# Shaping a minibinder for an RcnB family protein

A proline, its ring offering a small nonpolar surface among polar and positively charged side chains, marked the site studied here on an RcnB family protein from Rhodobacterales. The sequence used may represent one domain. Every structure and every effect on binding described here was predicted by computation, not measured.

Target: MKFFLTALTALALSAGAAAAQERKIGSYTAMIGPQDLVNSSGKRLTSAGAILAQDRANYHRFGIRQQGDQGDPWFGARGQRAAIPSLVQMPDWAAKRIVTQGAFVFVTVYATPDGQMTRLHVQIPG

Starting minibinder, 63 residues: DDDADDDADDADGADAAALTLPGKLKRIRGLAEVSAEAMRGQSPFMIRYYMSEFSSLVYRILQ

A model of the two together, with the target as the first chain:
Amino acid sequence: MKFFLTALTALALSAGAAAAQERKIGSYTAMIGPQDLVNSSGKRLTSAGAILAQDRANYHRFGIRQQGDQGDPWFGARGQRAAIPSLVQMPDWAAKRIVTQGAFVFVTVYATPDGQMTRLHVQIPG
Amino acid sequence: DDDADDDADDADGADAAALTLPGKLKRIRGLAEVSAEAMRGQSPFMIRYYMSEFSSLVYRILQ
């Protein structure tokens, strides 16, 4: 009985924290172009997450920007950009499109109330 | 497994070499390869668009 009550309490707290935490904190648009398909050493990138991270590096670190690129308040530092590949969420067709030819994307940023970023929802507007 | 390769870790991780002329030229070579692949089988209009885009990006990288 003691072990059952302890396990139920821990599970309930974990579920409650996850369910209540994230909110949209903002968004930005980006034109994912050829400059984003290679890294800063000229090597071809093969995941959409790495490409989206390279896009923010091009914007913030290198000042390489195209029409359709907006700024953002979250990805000015390299450590923040390094998290992008683990945070992006998009359907497989969008990831394939981004990797093969790029796309214009709308990125929605989510975080917990204490400011921890939880995911980037990536859409290719139609 | 290619999407989890070290290339993903390199997305923004270039050292100060990316700002040197040799580093910028290495980056332009990679850009040229991607741009050339994008142009294969495209209409003359789309090739002109990609060439214009490439030229603009080269200019910005060399700034």
């Amino acid at each position: 009985m003691k072990f059952f009550l302890t396990a139920l309490t821990a599970l309930a707290l974990s579920a409650g924290a996850a369910a209540a935490q994230e909110r949209k904190i903002g968004s930005y648009t980006a034109m994912i172009g050829p400059q984003d398909l290679v890294n800063s050493s000229g090597k071809r990138l093969t995941s959409a997450g790495a490409i989206l991270a390279q896009d923010r590096a091009n914007y913030h670190r290198f000042g390489i920007r195209q029409q359709g690129d907006q700024g953002d308040p979250w990805f000015g530092a390299r450590g923040q950009r390094a998290a992008i590949p683990s945070l992006v969420q998009m359907p497989d067709w969008a990831a394939k499109r981004i990797v093969t030819q790029g796309a214009f994307v709308f990125v929605t940023v989510y975080a917990t109330p204490d400011g921890q970023m939880t995911r980037l929802h990536v859409q290719i507007p139609g | 497994d290619d999407d989890a390769d070290d290339d993903a870790d390199d997305a923004d991780g270039a050292d100060a070499a990316a700002l040197t002329l040799p580093g910028k030229l290495k980056r332009i070579r990679g850009l040229a390869e991607v741009s050339a692949e994008a142009m294969r089988g495209q209409s003359p209009f789309m090739i002109r668009y990609y060439m214009s885009e490439f030229s603009s990006l080269v200019y910005r990288i060399l700034q």

At each step a script edited the parent sequence, the best design so far, which stayed in place unless a replacement is noted. Edited positions always belong to the binder.

## 1. p.Asp7Ala + p.Arg27Glu

Loop residue Asp7 had no steady contact, while Arg27, in helix 2, lay against target Ser40 and hydrogen-bonded to target Asn58. The variant was a much poorer predicted binder. It had no reliable pose, possibly because glutamate could not replace arginine's hydrogen-bond donors.

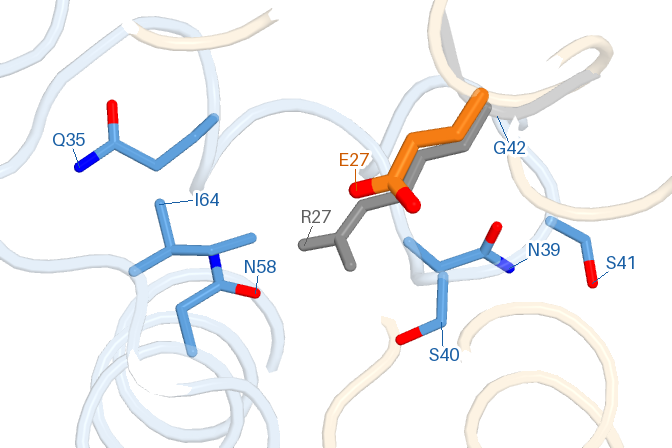
Position 27 in p.Arg27Glu, old side chain gray and new orange, near target Ser40 and Asn58 in blue. Dashes in these pictures mark polar contacts in a single prediction; the text counts only contacts that most of the models share.

## 2. p.Asp10Gly + p.Leu31Trp

Asp10, in the loop, grazed target Asn39; Leu31, in helix 2, rested on target Pro34. Weaker binding was expected. Gly10 made no lasting contact, and Trp31 spread across target Pro34, Gln35, Val38 and Ile64. Its bulk may have caused the accompanying shift, which detached binder Glu53 from target Pro34 and Gln66.

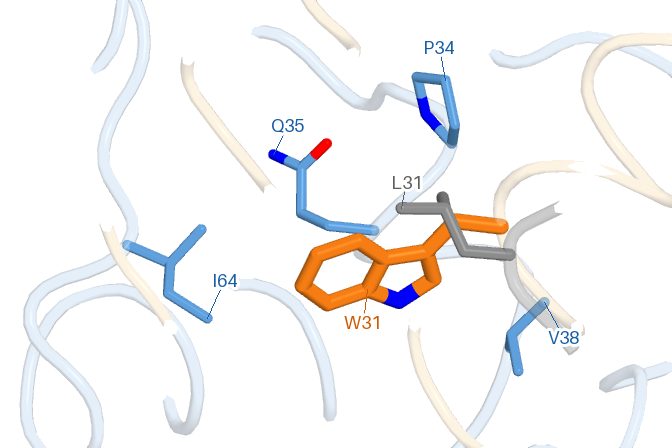
p.Leu31Trp beside target Pro34, Gln35, Val38 and Ile64.

## 3. p.Ala11Asp + p.Ala18Asp

Loop residue Ala11 touched target Ala50, and Ala18, in helix 1, touched target Phe62. This pair made a far poorer predicted binder. The pose moved and both aspartates only skimmed the target, suggesting that carboxylates suited these nonpolar contacts badly.

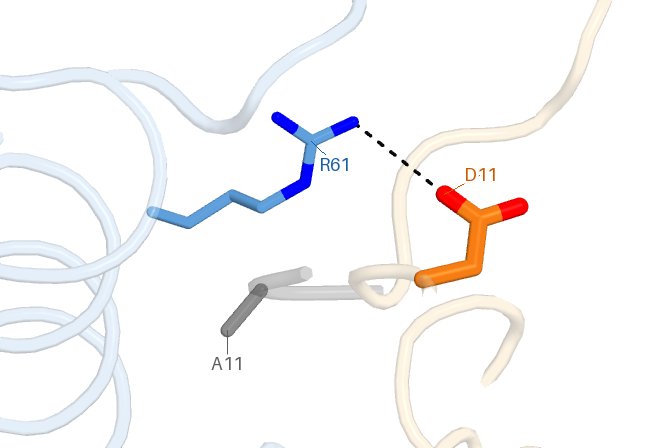
p.Ala11Asp near target Arg61.

## 4. p.Leu57Glu + p.Ile61Tyr

In helix 3, Leu57 covered target Pro34 and Gln35, and Ile61 brushed target Ile64. The edited design was expected to bind much more weakly. No dependable pose emerged; charge beside the proline or crowding by tyrosine could have been responsible.

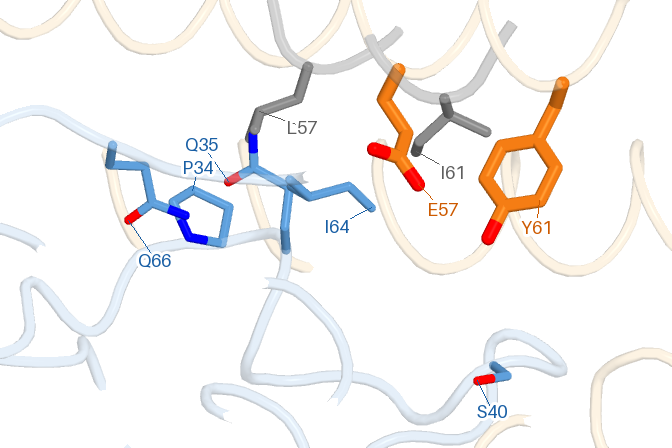
p.Leu57Glu + p.Ile61Tyr with target Pro34, Gln35 and Ile64.

## 5. p.Asp15Glu + p.Arg27Asn

Asp15, in helix 1, made a backbone hydrogen bond to target Arg61, while Arg27 reached target Ser40 and Asn58. Predicted binding fell sharply. The complex was again uncertain, hinting that position 27 needed arginine's length and charge, although neither replacement was tested alone.

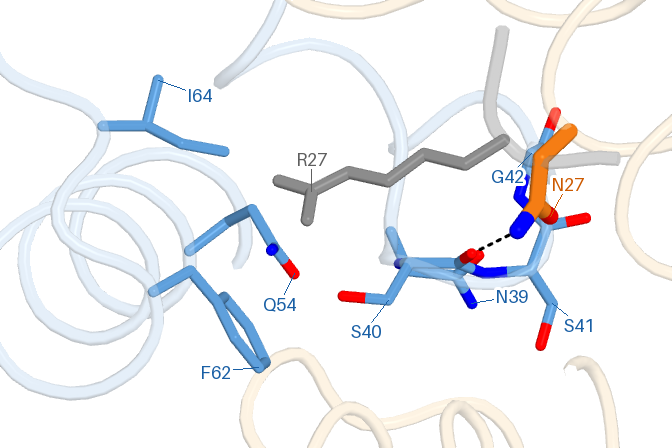
p.Arg27Asn near target Ser40 and Phe62.

## 6. p.Val34Ala + p.Glu53Arg

Val34, in helix 2, nestled against target Pro34, Leu37 and Val38. Glu53, in helix 3, touched that proline and hydrogen-bonded to target Gln66. A much weaker binder was predicted. In a shifted pose, Arg53 kept a bond to the glutamine, but neither new residue packed against the proline. Alanine was probably too small for the hydrophobic patch.

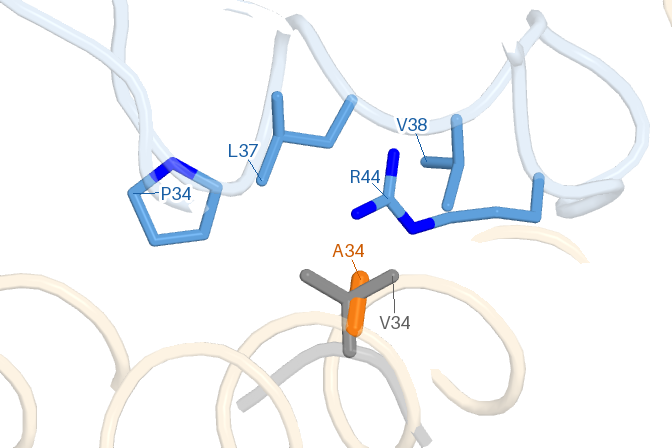
p.Val34Ala facing target Pro34, Leu37 and Val38.

## 7. p.Leu19Val + p.Arg60His

Leu19, in helix 1, contacted target Phe62; Arg60, in helix 3, hydrogen-bonded to the backbone of target Arg65. The result was a poorer predicted binder. Val19 lost its contact, and His60 lay on target Ile64 without the hydrogen bond. Both replacements may have lacked reach.

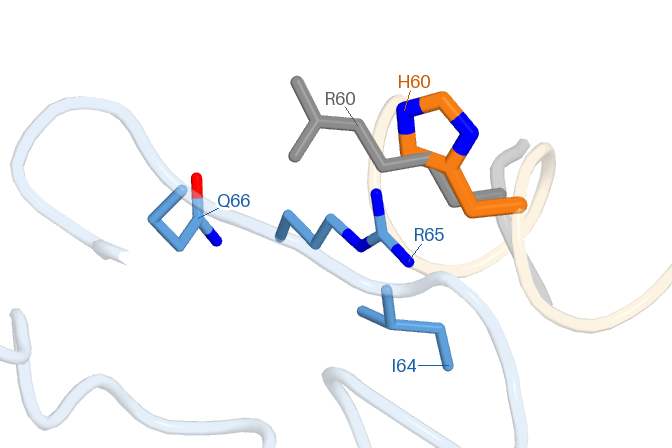
p.Arg60His beside target Ile64, Arg65 and Gln66.

## 8. p.Ala11Val + p.Ala18His

The two alanines had rested on target Ala50 and Phe62, respectively. This variant was expected to be a far weaker binder. Val11 met target Ser40 and Gln54, while His18 touched target Phe62 and hydrogen-bonded to target Arg61. These contacts did not explain the decline, though the pose moved and binder Glu53 left target Pro34.

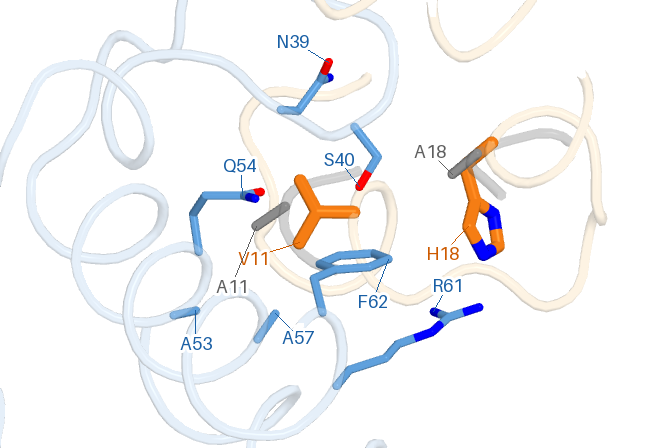
p.Ala11Val + p.Ala18His among target Ser40, Gln54, Arg61 and Phe62.

## 9. p.Asp7Trp + p.Gly30Leu

Asp7 had no regular partner, and Gly30, in helix 2, lightly touched target Val38 and Gly42. The edits gave a much poorer predicted binder. Its placement was unresolved; perhaps leucine needed room that glycine had left free.

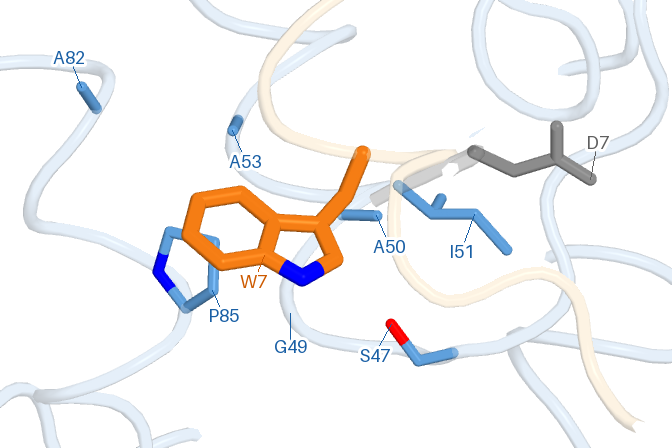
p.Asp7Trp near target Ala50, Ala53 and Ala82.

## 10. p.Asp12Trp + p.Ala14Tyr

In helix 1, Asp12 touched target Ala57 and formed a salt bridge with target Arg81; Ala14 grazed target Ser40 and Arg61. Expected binding dropped steeply. Trp12 lay across a broad surface including target Leu45, Ala50 and Ala53, and Tyr14 met target Arg78. The added packing apparently could not offset losing the salt bridge and binder Glu53's contact with target Pro34.

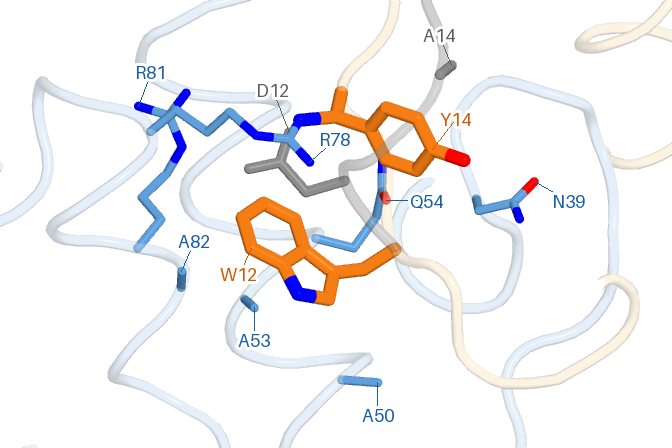
p.Asp12Trp + p.Ala14Tyr with target Ala50, Ala53, Arg78 and Arg81.

## 11. p.Asp3Glu + p.Leu57Met

Loop residue Asp3 lacked steady contacts, whereas Leu57 sat on target Pro34 and Gln35. The new sequence was a poorer predicted binder. Glu3 stayed unengaged, Met57 kept only the glutamine, and binder Glu53 also lost the proline. Methionine's length may have disturbed the packing there.

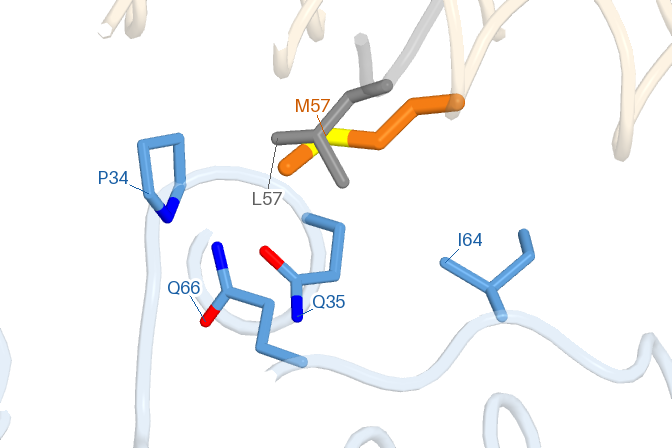
p.Leu57Met beside target Pro34 and Gln35.

## 12. p.Leu31Trp + p.Val34Leu

Both original residues touched target Pro34, with Val34 extending to target Leu37 and Val38. Enlarging them was expected to weaken binding greatly. Leu34 added target Arg44, but Trp31 left the proline for target Gln35, Val38 and Ile64. As in step 2, the pose shifted and binder Glu53 lost its partners, consistent with overfilling.

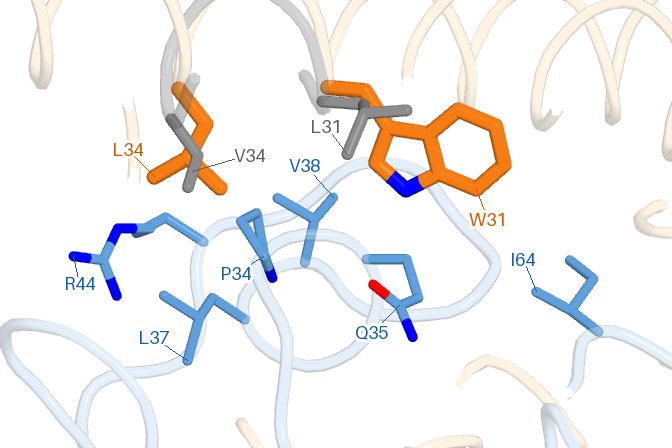
p.Leu31Trp + p.Val34Leu around target Pro34, Leu37, Val38 and Ile64.

## 13. p.Leu57Tyr + p.Ile61Val

Leu57 had adjoined target Pro34 and Gln35, with Ile61 at the edge of target Ile64. The outcome was a far poorer predicted binder. No credible pose was found, and an aromatic ring at position 57 may have been too large.

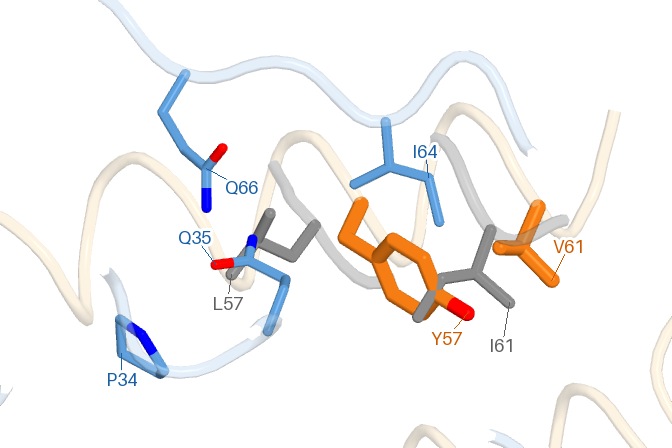
p.Leu57Tyr + p.Ile61Val near target Pro34, Gln35 and Ile64.

## 14. p.Leu31Val + p.Glu53Leu

Leu31 and Glu53 both touched target Pro34, the glutamate also hydrogen-bonding to target Gln66. This design was a better predicted binder and became the parent sequence. Val31 retained the proline, Leu53 lay against both proline and glutamine, and binder Val34 gained target Arg44. A smaller neighbor and a nonpolar replacement for the carboxylate plausibly suited the proline ring, though their contributions were not separated.

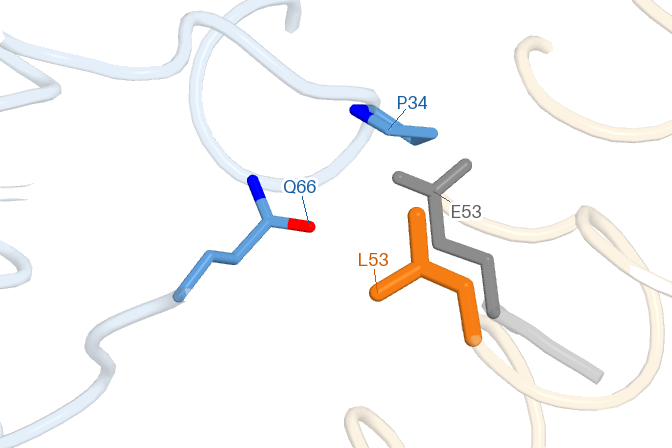
p.Glu53Leu against target Pro34 and Gln66.

## 15. p.Ala11Glu + p.Leu19Met

In the new parent sequence, Ala11 contacted target Ala50 and Leu19 only brushed target Phe62. Predicted binding was essentially unchanged. Met19 settled on the phenylalanine and Glu11 grazed target Arg78, but the shifted pose broke binder Asp12's salt bridge to target Arg81. Gains and losses may have cancelled, and neither edit was kept.

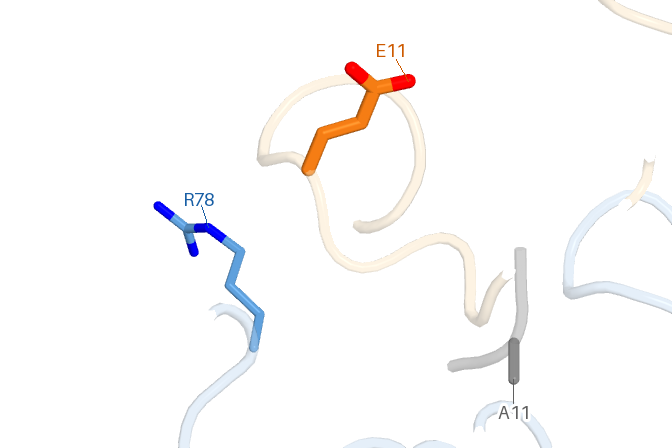
p.Ala11Glu near target Arg78.

## 16. p.Ala18Leu + p.Leu57Ala

Ala18 skimmed target Ser40, Arg61 and Phe62, while Leu57 leaned on target Gln35. The variant was expected to be a stronger binder and took over as the parent sequence. Leu18 packed against target Ser40 and Phe62, whereas Ala57 made only light contact. As the pose shifted, binder Ala38 and Tyr50 reached target Gln101, and binder Asp7 replaced Asp12 as the partner of target Arg81. Adding hydrophobic surface in one place while removing bulk in another probably allowed a better fit.

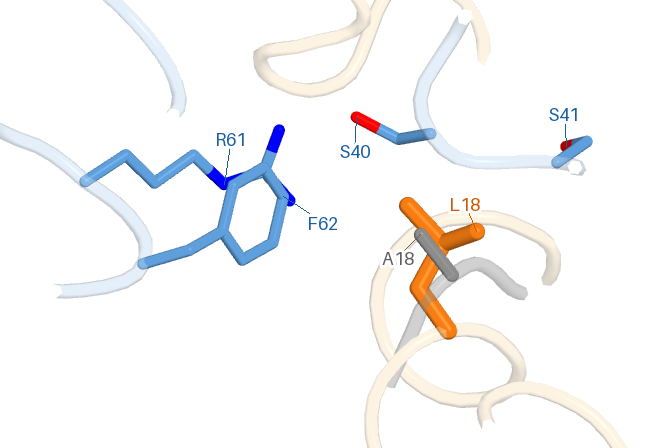
p.Ala18Leu beside target Ser40, Arg61 and Phe62.

## 17. p.Val34Leu + p.Glu37Lys

Val34 contacted target Pro34, Leu37, Val38 and Arg44, and its helix 2 neighbor Glu37 formed a salt bridge with that arginine. The edits produced a much poorer predicted binder. Leu34 kept the same partners, but Lys37 disengaged, and the altered pose lost salt bridges to target Arg61 and Arg81 too. Charge repulsion was a likely contributor, perhaps alongside leucine's bulk.

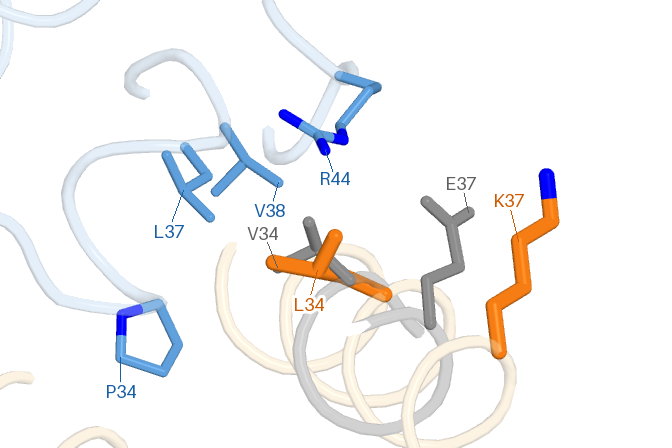
p.Val34Leu + p.Glu37Lys with target Pro34, Leu37, Val38 and Arg44.

## 18. p.Asp6Trp + p.Ala57Met

Loop residue Asp6 lay on target Ser40, and Ala57 just reached target Gln35 and Gln66. Far weaker binding was predicted. Trp6 moved to the surface around target Ala50 and Arg81, and Met57 pressed on target Pro34 and Gln35. Binder Val34, Ala38 and Tyr50 all lost contacts, suggesting that the added bulk displaced useful packing.

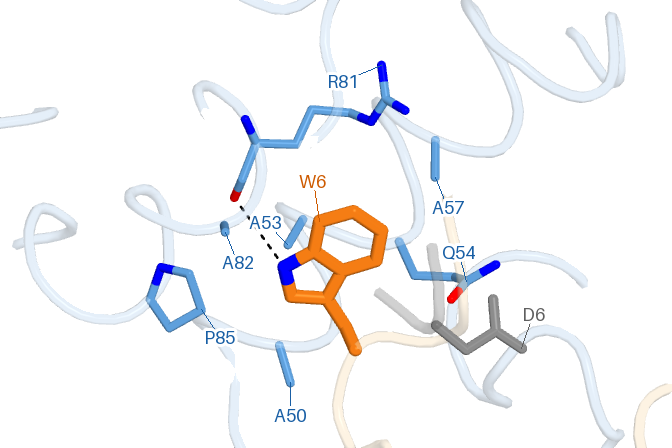
p.Asp6Trp near target Ala50, Ala53, Arg81 and Ala82.

## 19. p.Asp5Ala + p.Leu53Ser

Asp5, in the loop, had no consistent contact; Leu53 covered target Pro34 and made a backbone hydrogen bond to target Gln66. The variant was expected to be a much weaker binder. Ala5 remained free, while Ser53 bonded to the glutamine but left the proline, and the pose shifted. Losing leucine's nonpolar surface was the likelier cause.

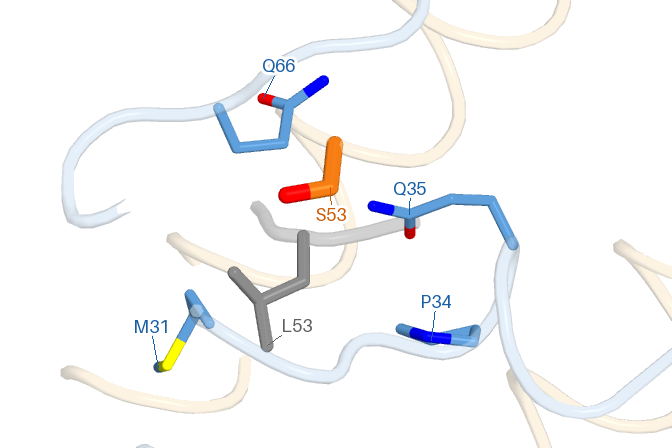
p.Leu53Ser with target Pro34 and Gln66.

## What the predictions favor

The best design came from step 16 and carried p.Ala18Leu + p.Leu31Val + p.Glu53Leu + p.Leu57Ala. It was a far better predicted binder than the starting design, with a confidently modelled interface.

Final sequence: DDDADDDADDADGADAALLTLPGKLKRIRGVAEVSAEAMRGQSPFMIRYYMSLFSSAVYRILQ

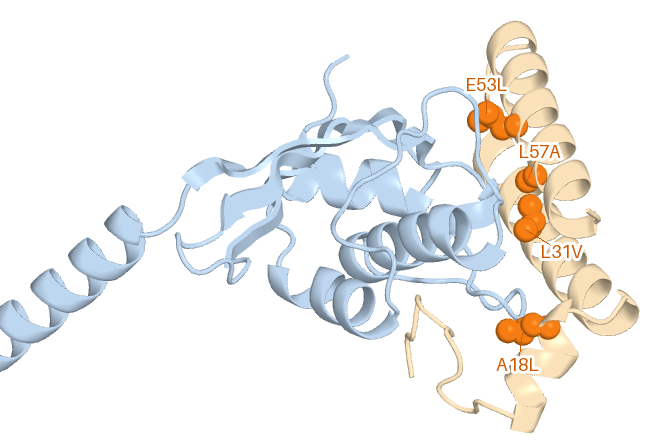
The final complex, with the target pale blue, the binder pale orange and side chains differing from the start as orange spheres.

Because edits came in pairs, individual preferences remain inferences. The predictions favored closely fitted nonpolar side chains around target Pro34: binder Val31, Val34 and Leu53, joined by Tyr50, with a small alanine nearby at position 57. Binder Leu18 supplied a second hydrophobic contact at target Phe62.

Around this core, the favored design paired binder Asp7, Asp15 and Glu37 with target Arg81, Arg61 and Arg44, respectively. It also kept long hydrogen-bond donors: binder Arg27 at target Ser40, and binder Arg60 at the backbone of target Arg65.

The predictions argued against extra bulk at binder positions 31 and 57, resizing Val34, polar residues at 18 and 53, replacing Arg27 and reversing the charge at 37. Large aromatic additions often touched more of the target, yet the modelled advantage lay with side chains that fitted without displacing their neighbors.